The target is a nucleotide modification associated domain-containing protein from Halobacteria: MDDGVTELEQRSRIYQDETIARIRVLEVPSSETYPRGVKYAFHYGVRGAPNPIIRFDNHHGPDELHLETETFELNRPALTTLRNAWIAALPAAKRSDWR

The starting binder is a nanobody, numbered sequentially rather than by an antibody scheme: EVQLVESGGGVVQPGGSLRLSCAASGFTFSDYAMHWVRQAPGKGPEWVSSISIFDEIMLYADSVKGRFTISRDNSKNTLYLQMNSLRPEDTALYYCARTLGPGFALTLNLSEFQYSSQGTLVTVSS

Folding the sequences together gives this model.
């Protein structure tokens, strides 16, 4: 069943230090919640932890940055900006995995 | 040697505006996230705002959101804070700060910043 959702990117990696990095980008029907027709998450954190080290997502509609326990609303950044910012926020040794 | 020098503080009435500047030297300015932190008399330091190496990613404390605007000019190695609709509770020494390491490492852990030595005083009183 095609409900108008297409997975554009899904990739994850678990590291030896028990962290996980994950990208998920979905094409979704355009709506008030997703006016650009994209739902995304760029995640880095400790496996099983309740809060990320860093995460960019628009799960609830607004573009959000989650830094540990804090959440900030962003002013509609381009998806390429979000990807590059997320890669830059990874520990240096892990960045090449995602370029 | 990393140097950060603030200017633009002063005395202003409630509702007024000030623009703070922070001149940076001794490092590649455009490679670092930059921050404003303030300390009111008798209080601990309070994070105010951060700007990433990406122009579209700026963060604000709830207490200043909508009133303050952080910006940077990489060609002049200068960080700015435009402060509008100032209130008496904004009275503080304002410090600019750099992340300890280069890149996008935006953190709200104030112990992970490298601060200016002096700060610039903002006093909001009628």

The site spans the target's strands, a loop and a helix. On the strands, binder Trp47, Ile57, Leu59 and Leu108 cover a largely hydrophobic patch including target Phe56, Leu65 and Phe72. Binder Phe54 lies along the helix, Phe104 bridges helix and strand, and Glu56 sits where loop meets helix.

All structures and outcomes here are computed, not measured. Each trial mutates the best design so far, called the parent.

## Trial 1: E56W+L59S

What would you expect E56W+L59S to do to binding? The prediction is a large loss. In the parent, Glu56 rests against target Pro77 and hydrogen-bonds to target Thr81 and the Ala78 backbone, while binder Leu59 touches target Leu65 and Phe72. The variant has no reliable pose, and either mutation could be responsible.

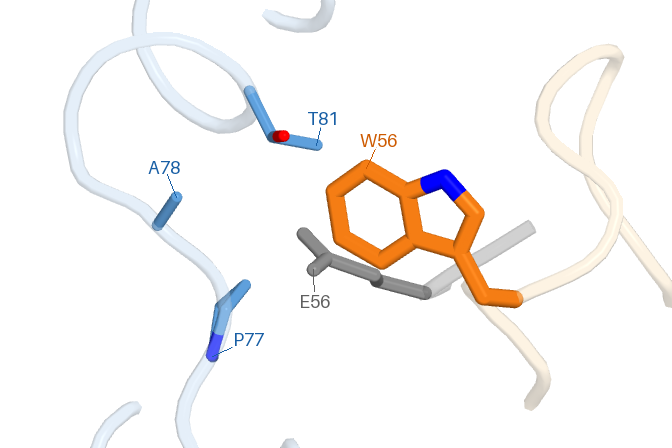
E56W on the parent's pose near target Pro77, Ala78 and Thr81, with the old side chain gray, the new one orange and target residues blue. Each close-up shows one of several predicted models, with close polar atoms joined by dashes; the discussion ignores those that don't recur across predictions.

## Trial 2: E56A

Does E56A leave binding better or worse than the parent's? Far worse, as modelled. Alanine has no side-chain oxygens to hydrogen-bond with target Ala78 and Thr81, and the binder can no longer be placed with confidence. That suggests Glu56 is an anchor.

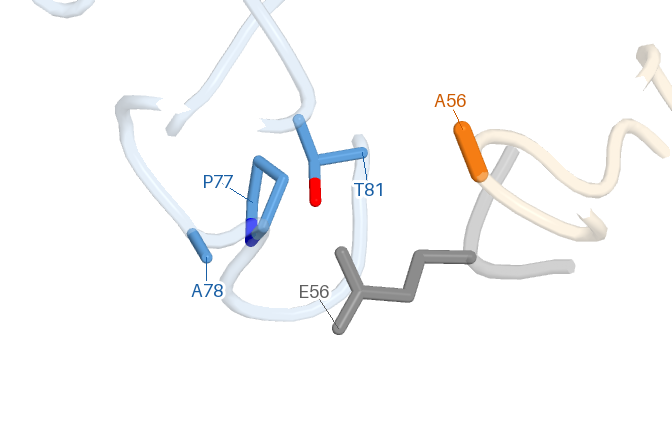
E56A beside target Pro77, Ala78 and Thr81.

## Trial 3: F54L

Would F54L make the binder better? Probably not; predicted binding is worse. Binder Phe54 lies across target Thr81, Asn84, Ala85 and Ala88, whereas leucine reaches only Asn84. Binder Glu56 also loses touch with target Pro77, and a new hydrogen bond from the binder's Pro102 backbone to target Arg95 does not compensate. A broad ring seems to cover this helix better.

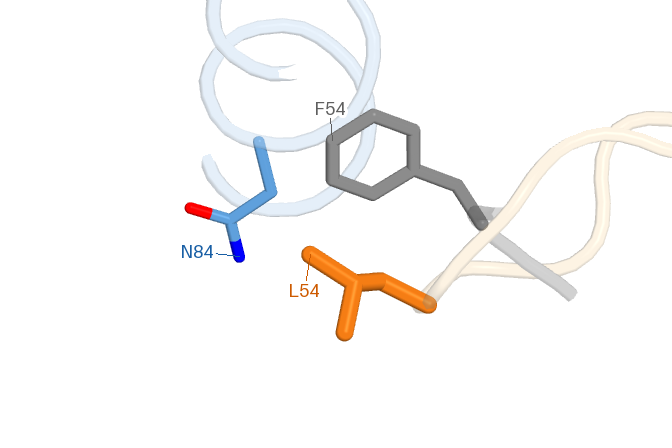
F54L beside target Asn84, with the parent laid onto the new pose.

## Trial 4: L108I

Does L108I strengthen or weaken the complex? It is predicted to weaken it. Both side chains touch target Glu70 and Phe72, and the binder's Pro102 backbone again gains a hydrogen bond to target Arg95. These contacts don't explain the loss, though isoleucine's earlier branching may fit less comfortably.

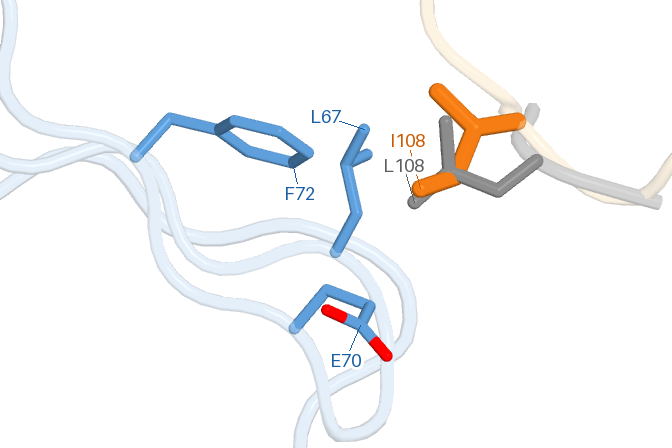
L108I near target Leu67, Glu70 and Phe72.

## Trial 5: E56H

Is E56H an improvement in binding? No, it is a large computed regression. Histidine can form hydrogen bonds, but its mostly neutral ring probably cannot reproduce glutamate's hold on target Ala78 and Thr81. No dependable pose emerges.

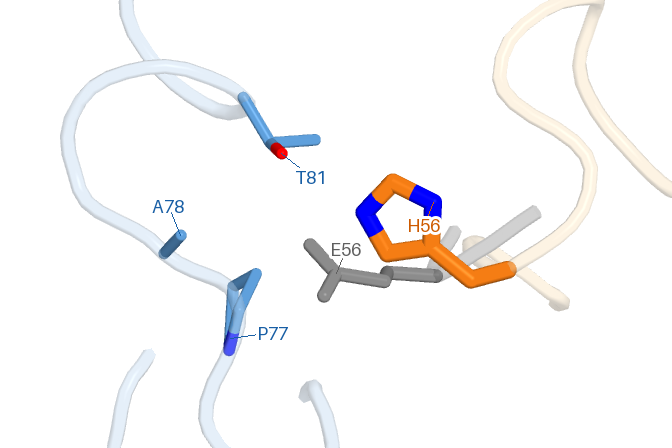
E56H on the parent's pose, with target Pro77, Ala78 and Thr81.

## Trial 6: E56M

Can you tell whether E56M improves or worsens binding? It worsens it greatly in the prediction. Methionine roughly matches glutamate's reach but accepts hydrogen bonds poorly, and the binder's placement becomes uncertain. Length alone appears insufficient beside target Pro77 and Thr81.

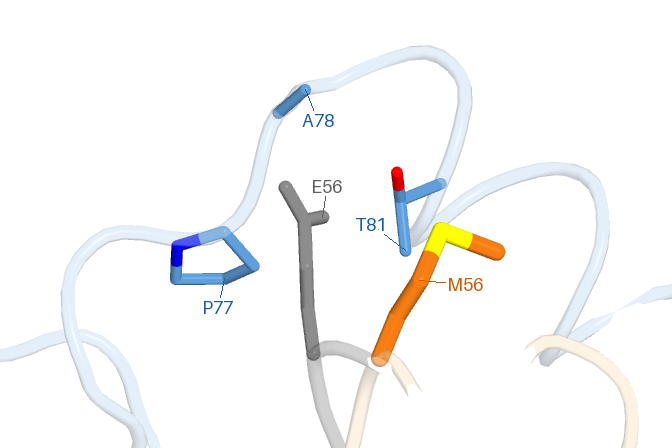
E56M next to target Pro77, Ala78 and Thr81.

## Trial 7: E56Y

What should E56Y do to binding, if anything? It is expected to weaken it sharply. Tyrosine offers a hydroxyl, but at the tip of a rigid ring, probably misplaced for target Ala78 and Thr81. The pose is too doubtful to read new contacts from.

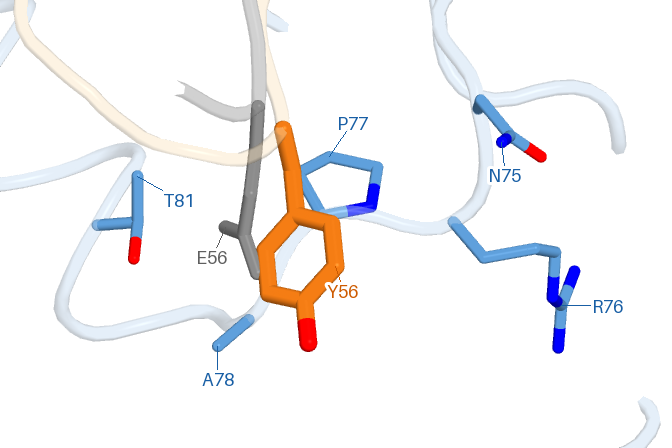
E56Y with target Asn75, Arg76, Pro77, Ala78 and Thr81.

## Trial 8: E56M+I57L

Is binding better or worse with E56M+I57L? Much worse, by prediction. The pair removes the carboxylate and reshapes binder Ile57, which leans on target Phe56, leaving no convincing pose. Since E56M alone already costs heavily, this says little about I57L.

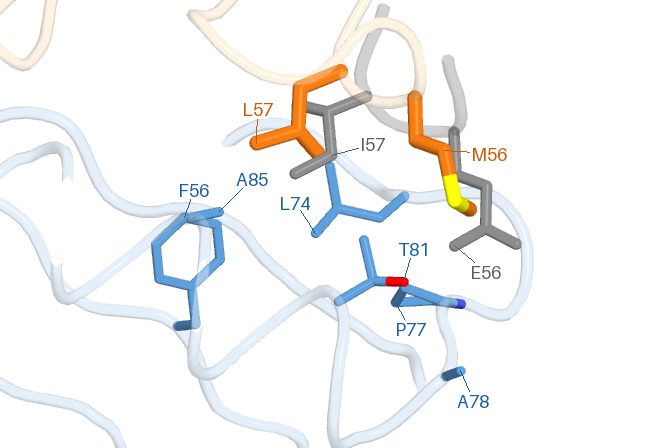
E56M+I57L among target Phe56, Leu74, Pro77, Ala78, Thr81 and Ala85.

## Trial 9: E56V+L59F

Would E56V+L59F make a better binder? Probably not; modelled binding is far worse. Valine's side chain cannot hydrogen-bond to target Ala78 or Thr81. A ring at binder position 59 might suit target Leu65 and Phe72, but with two mutations and no trustworthy pose, its effect is unknown.

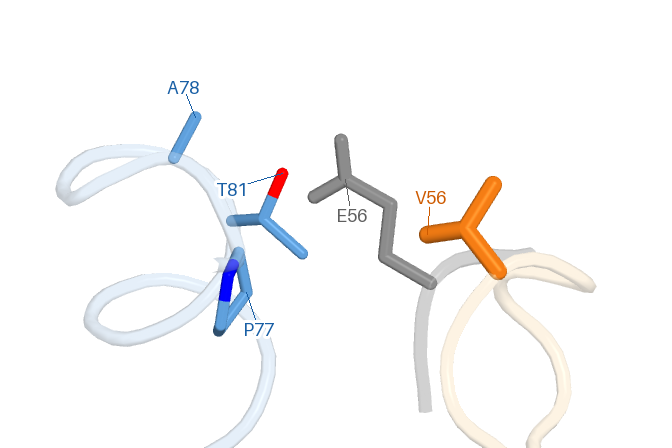
E56V on the parent's pose, near target Pro77, Ala78 and Thr81.

## Trial 10: M58A

Does M58A strengthen or weaken the complex? It is predicted to strengthen it. Binder Met58 has no consistent target contact, and alanine only grazes target Leu74. Elsewhere, binder Ile57 gains contact with target Thr81, and binder Lys65 forms a salt bridge with target Glu73. Removing bulk may let the surrounding surface settle closer. This variant becomes the parent.

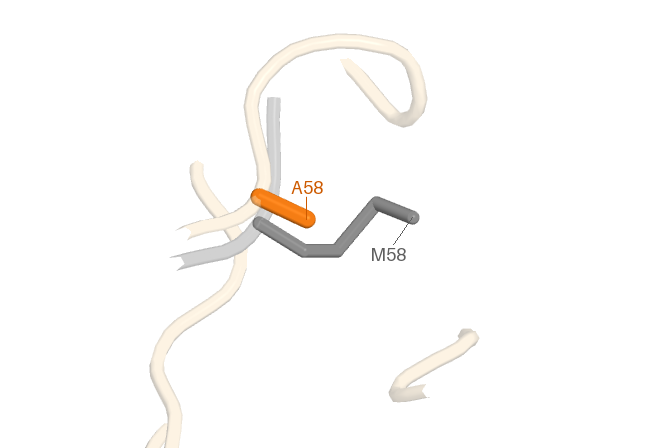
M58A, with no target residue close enough to draw.

## Trial 11: F54L+E56G

Does F54L+E56G improve on the new parent? No, predicted binding falls steeply. Leucine gives up the ring that covers the target helix, and glycine removes the side chain that bonds to target Ala78 and Thr81. The binder has no clear placement, in keeping with earlier losses at both positions.

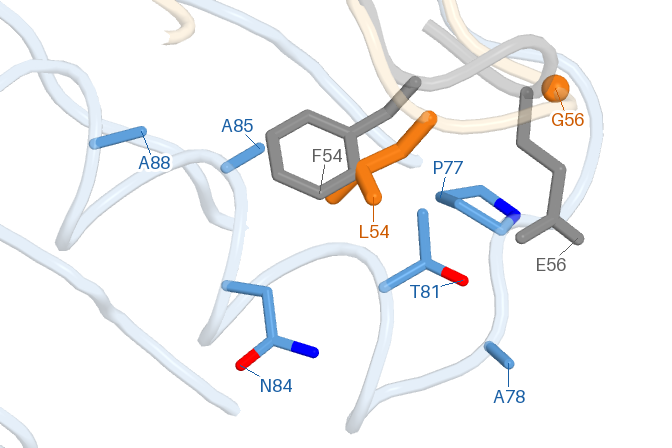
F54L+E56G with target Pro77, Ala78, Thr81, Asn84, Ala85 and Ala88.

## Trial 12: Q114V

Will Q114V improve or worsen binding? It worsens it, as computed. Neither glutamine nor valine at binder position 114 keeps a steady hold on the target, so the contacts offer no explanation.

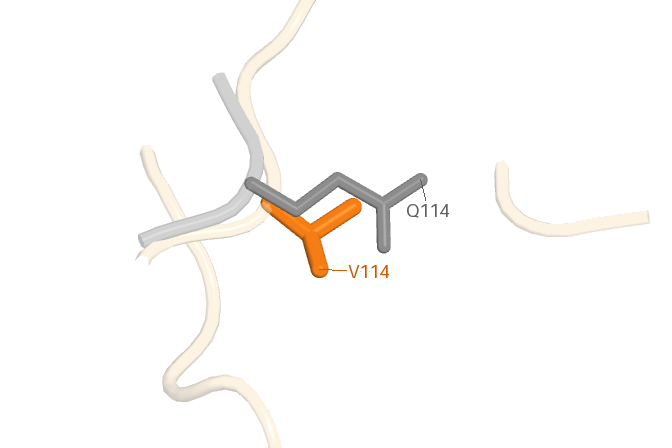
Q114V, with no target residue within drawing range.

## Trial 13: F104M+L108V

What would you expect from F104M+L108V? Much weaker predicted binding. In the parent, Phe104 nestles among target Ile54, Phe56, Ala85, Ala88 and Ala89, while binder Leu108 touches target Phe72. Both replacements remain hydrophobic, yet the pose becomes unreliable. Size and shape probably matter, though neither mutation can be blamed individually.

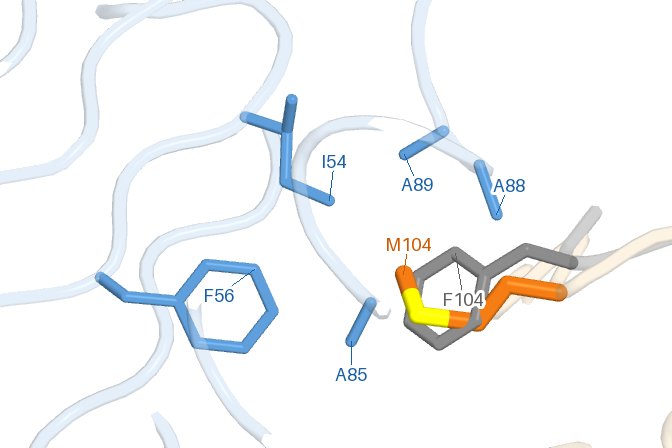
F104M among target Ile54, Phe56, Ala85, Ala88 and Ala89.

## Trial 14: D55P+G101T

Does D55P+G101T leave binding better or worse than the parent's? Better, as modelled. Neither binder position contacts the target consistently, before or after, so contacts don't account for the gain. Adding proline and replacing glycine both restrict backbone motion, which might steady the loops carrying binder Phe54, Glu56 and Phe104. The two mutations are untested separately, and both join M58A in the parent.

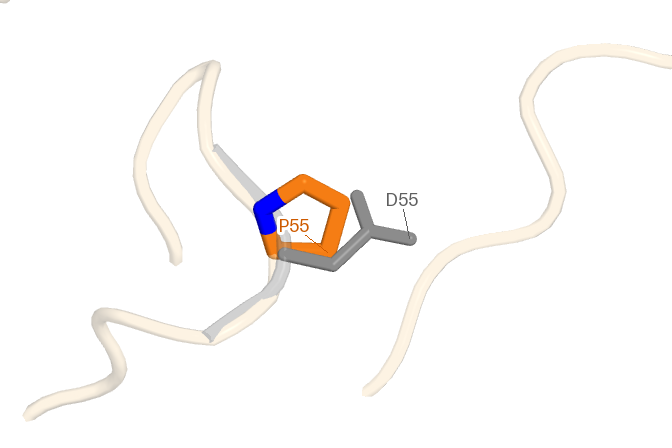
D55P, with no target residue near enough to show.

## Trial 15: E56L+F104I

Would E56L+F104I make the binder better? Probably not; it is predicted to bind far worse. Leucine cannot supply the hydrogen bonds to target Ala78 and Thr81, and isoleucine offers less surface than phenylalanine between the target's helix and strand. No credible pose remains, and the change at binder position 56 could be enough to explain that.

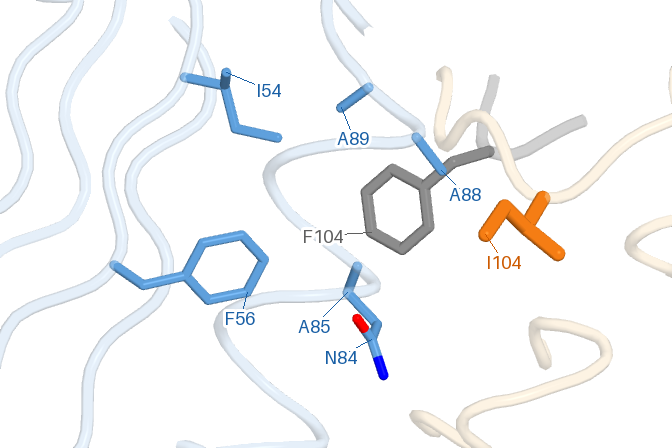
F104I with target Ile54, Phe56, Asn84, Ala85, Ala88 and Ala89.

## Trial 16: T107P+N109S

Does T107P+N109S strengthen or weaken the complex? Neither; computed binding is about the same. These positions flank binder Leu108 but make no lasting target contact in either version, which may explain their tolerance. The pair is not carried forward.

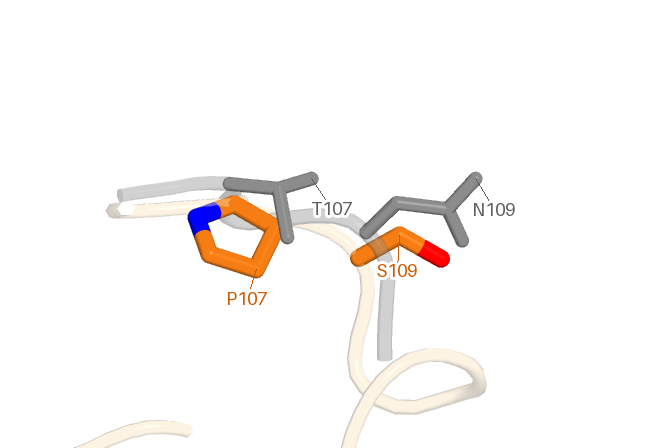
T107P+N109S, with no target residue close enough to appear.

## What the target wants

The best design carries D55P+M58A+G101T and is predicted to bind far better than the start, with a confidently modelled interface: EVQLVESGGGVVQPGGSLRLSCAASGFTFSDYAMHWVRQAPGKGPEWVSSISIFPEIALYADSVKGRFTISRDNSKNTLYLQMNSLRPEDTALYYCARTLTPGFALTLNLSEFQYSSQGTLVTVSS

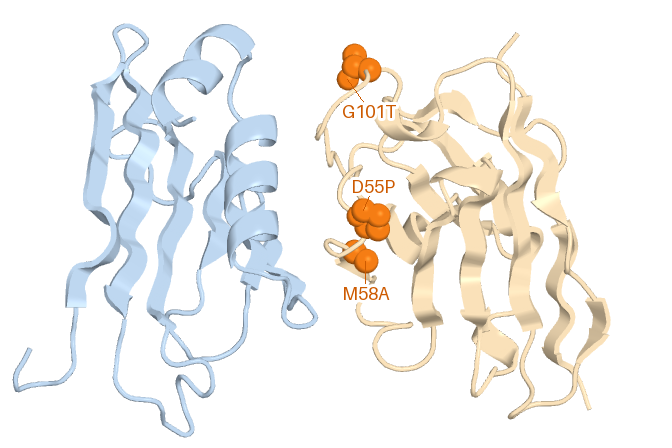
The whole final complex, with the target pale blue, the binder pale orange and side chains that differ from the start as orange spheres.

The predictions favor a polar anchor alongside closely fitted hydrophobic contacts. The anchor is binder Glu56, hydrogen-bonded to target Thr81 and the Ala78 backbone. Every variant replacing it fares far worse, whether the substitute is small, hydrophobic or aromatic.

Around it, the predictions favor aromatic rings at binder position 54, along the target helix, and probably at 104, between helix and strand, although that position changes only in pairs. Binder Trp47, Leu59 and Leu108 gather around target Phe72, with leucine preferred to isoleucine at 108, while binder Ile57 supplies a nonpolar contact to target Phe56, Leu74 and Thr81.

The predicted gains come from beside these contact residues: a small side chain at binder position 58, and Pro55 together with Thr101. Positions outside the interface are not automatically safe, as Q114V shows. Above all, the predictions argue against removing the Glu56 carboxylate or shrinking the hydrophobic side chains that already meet the target.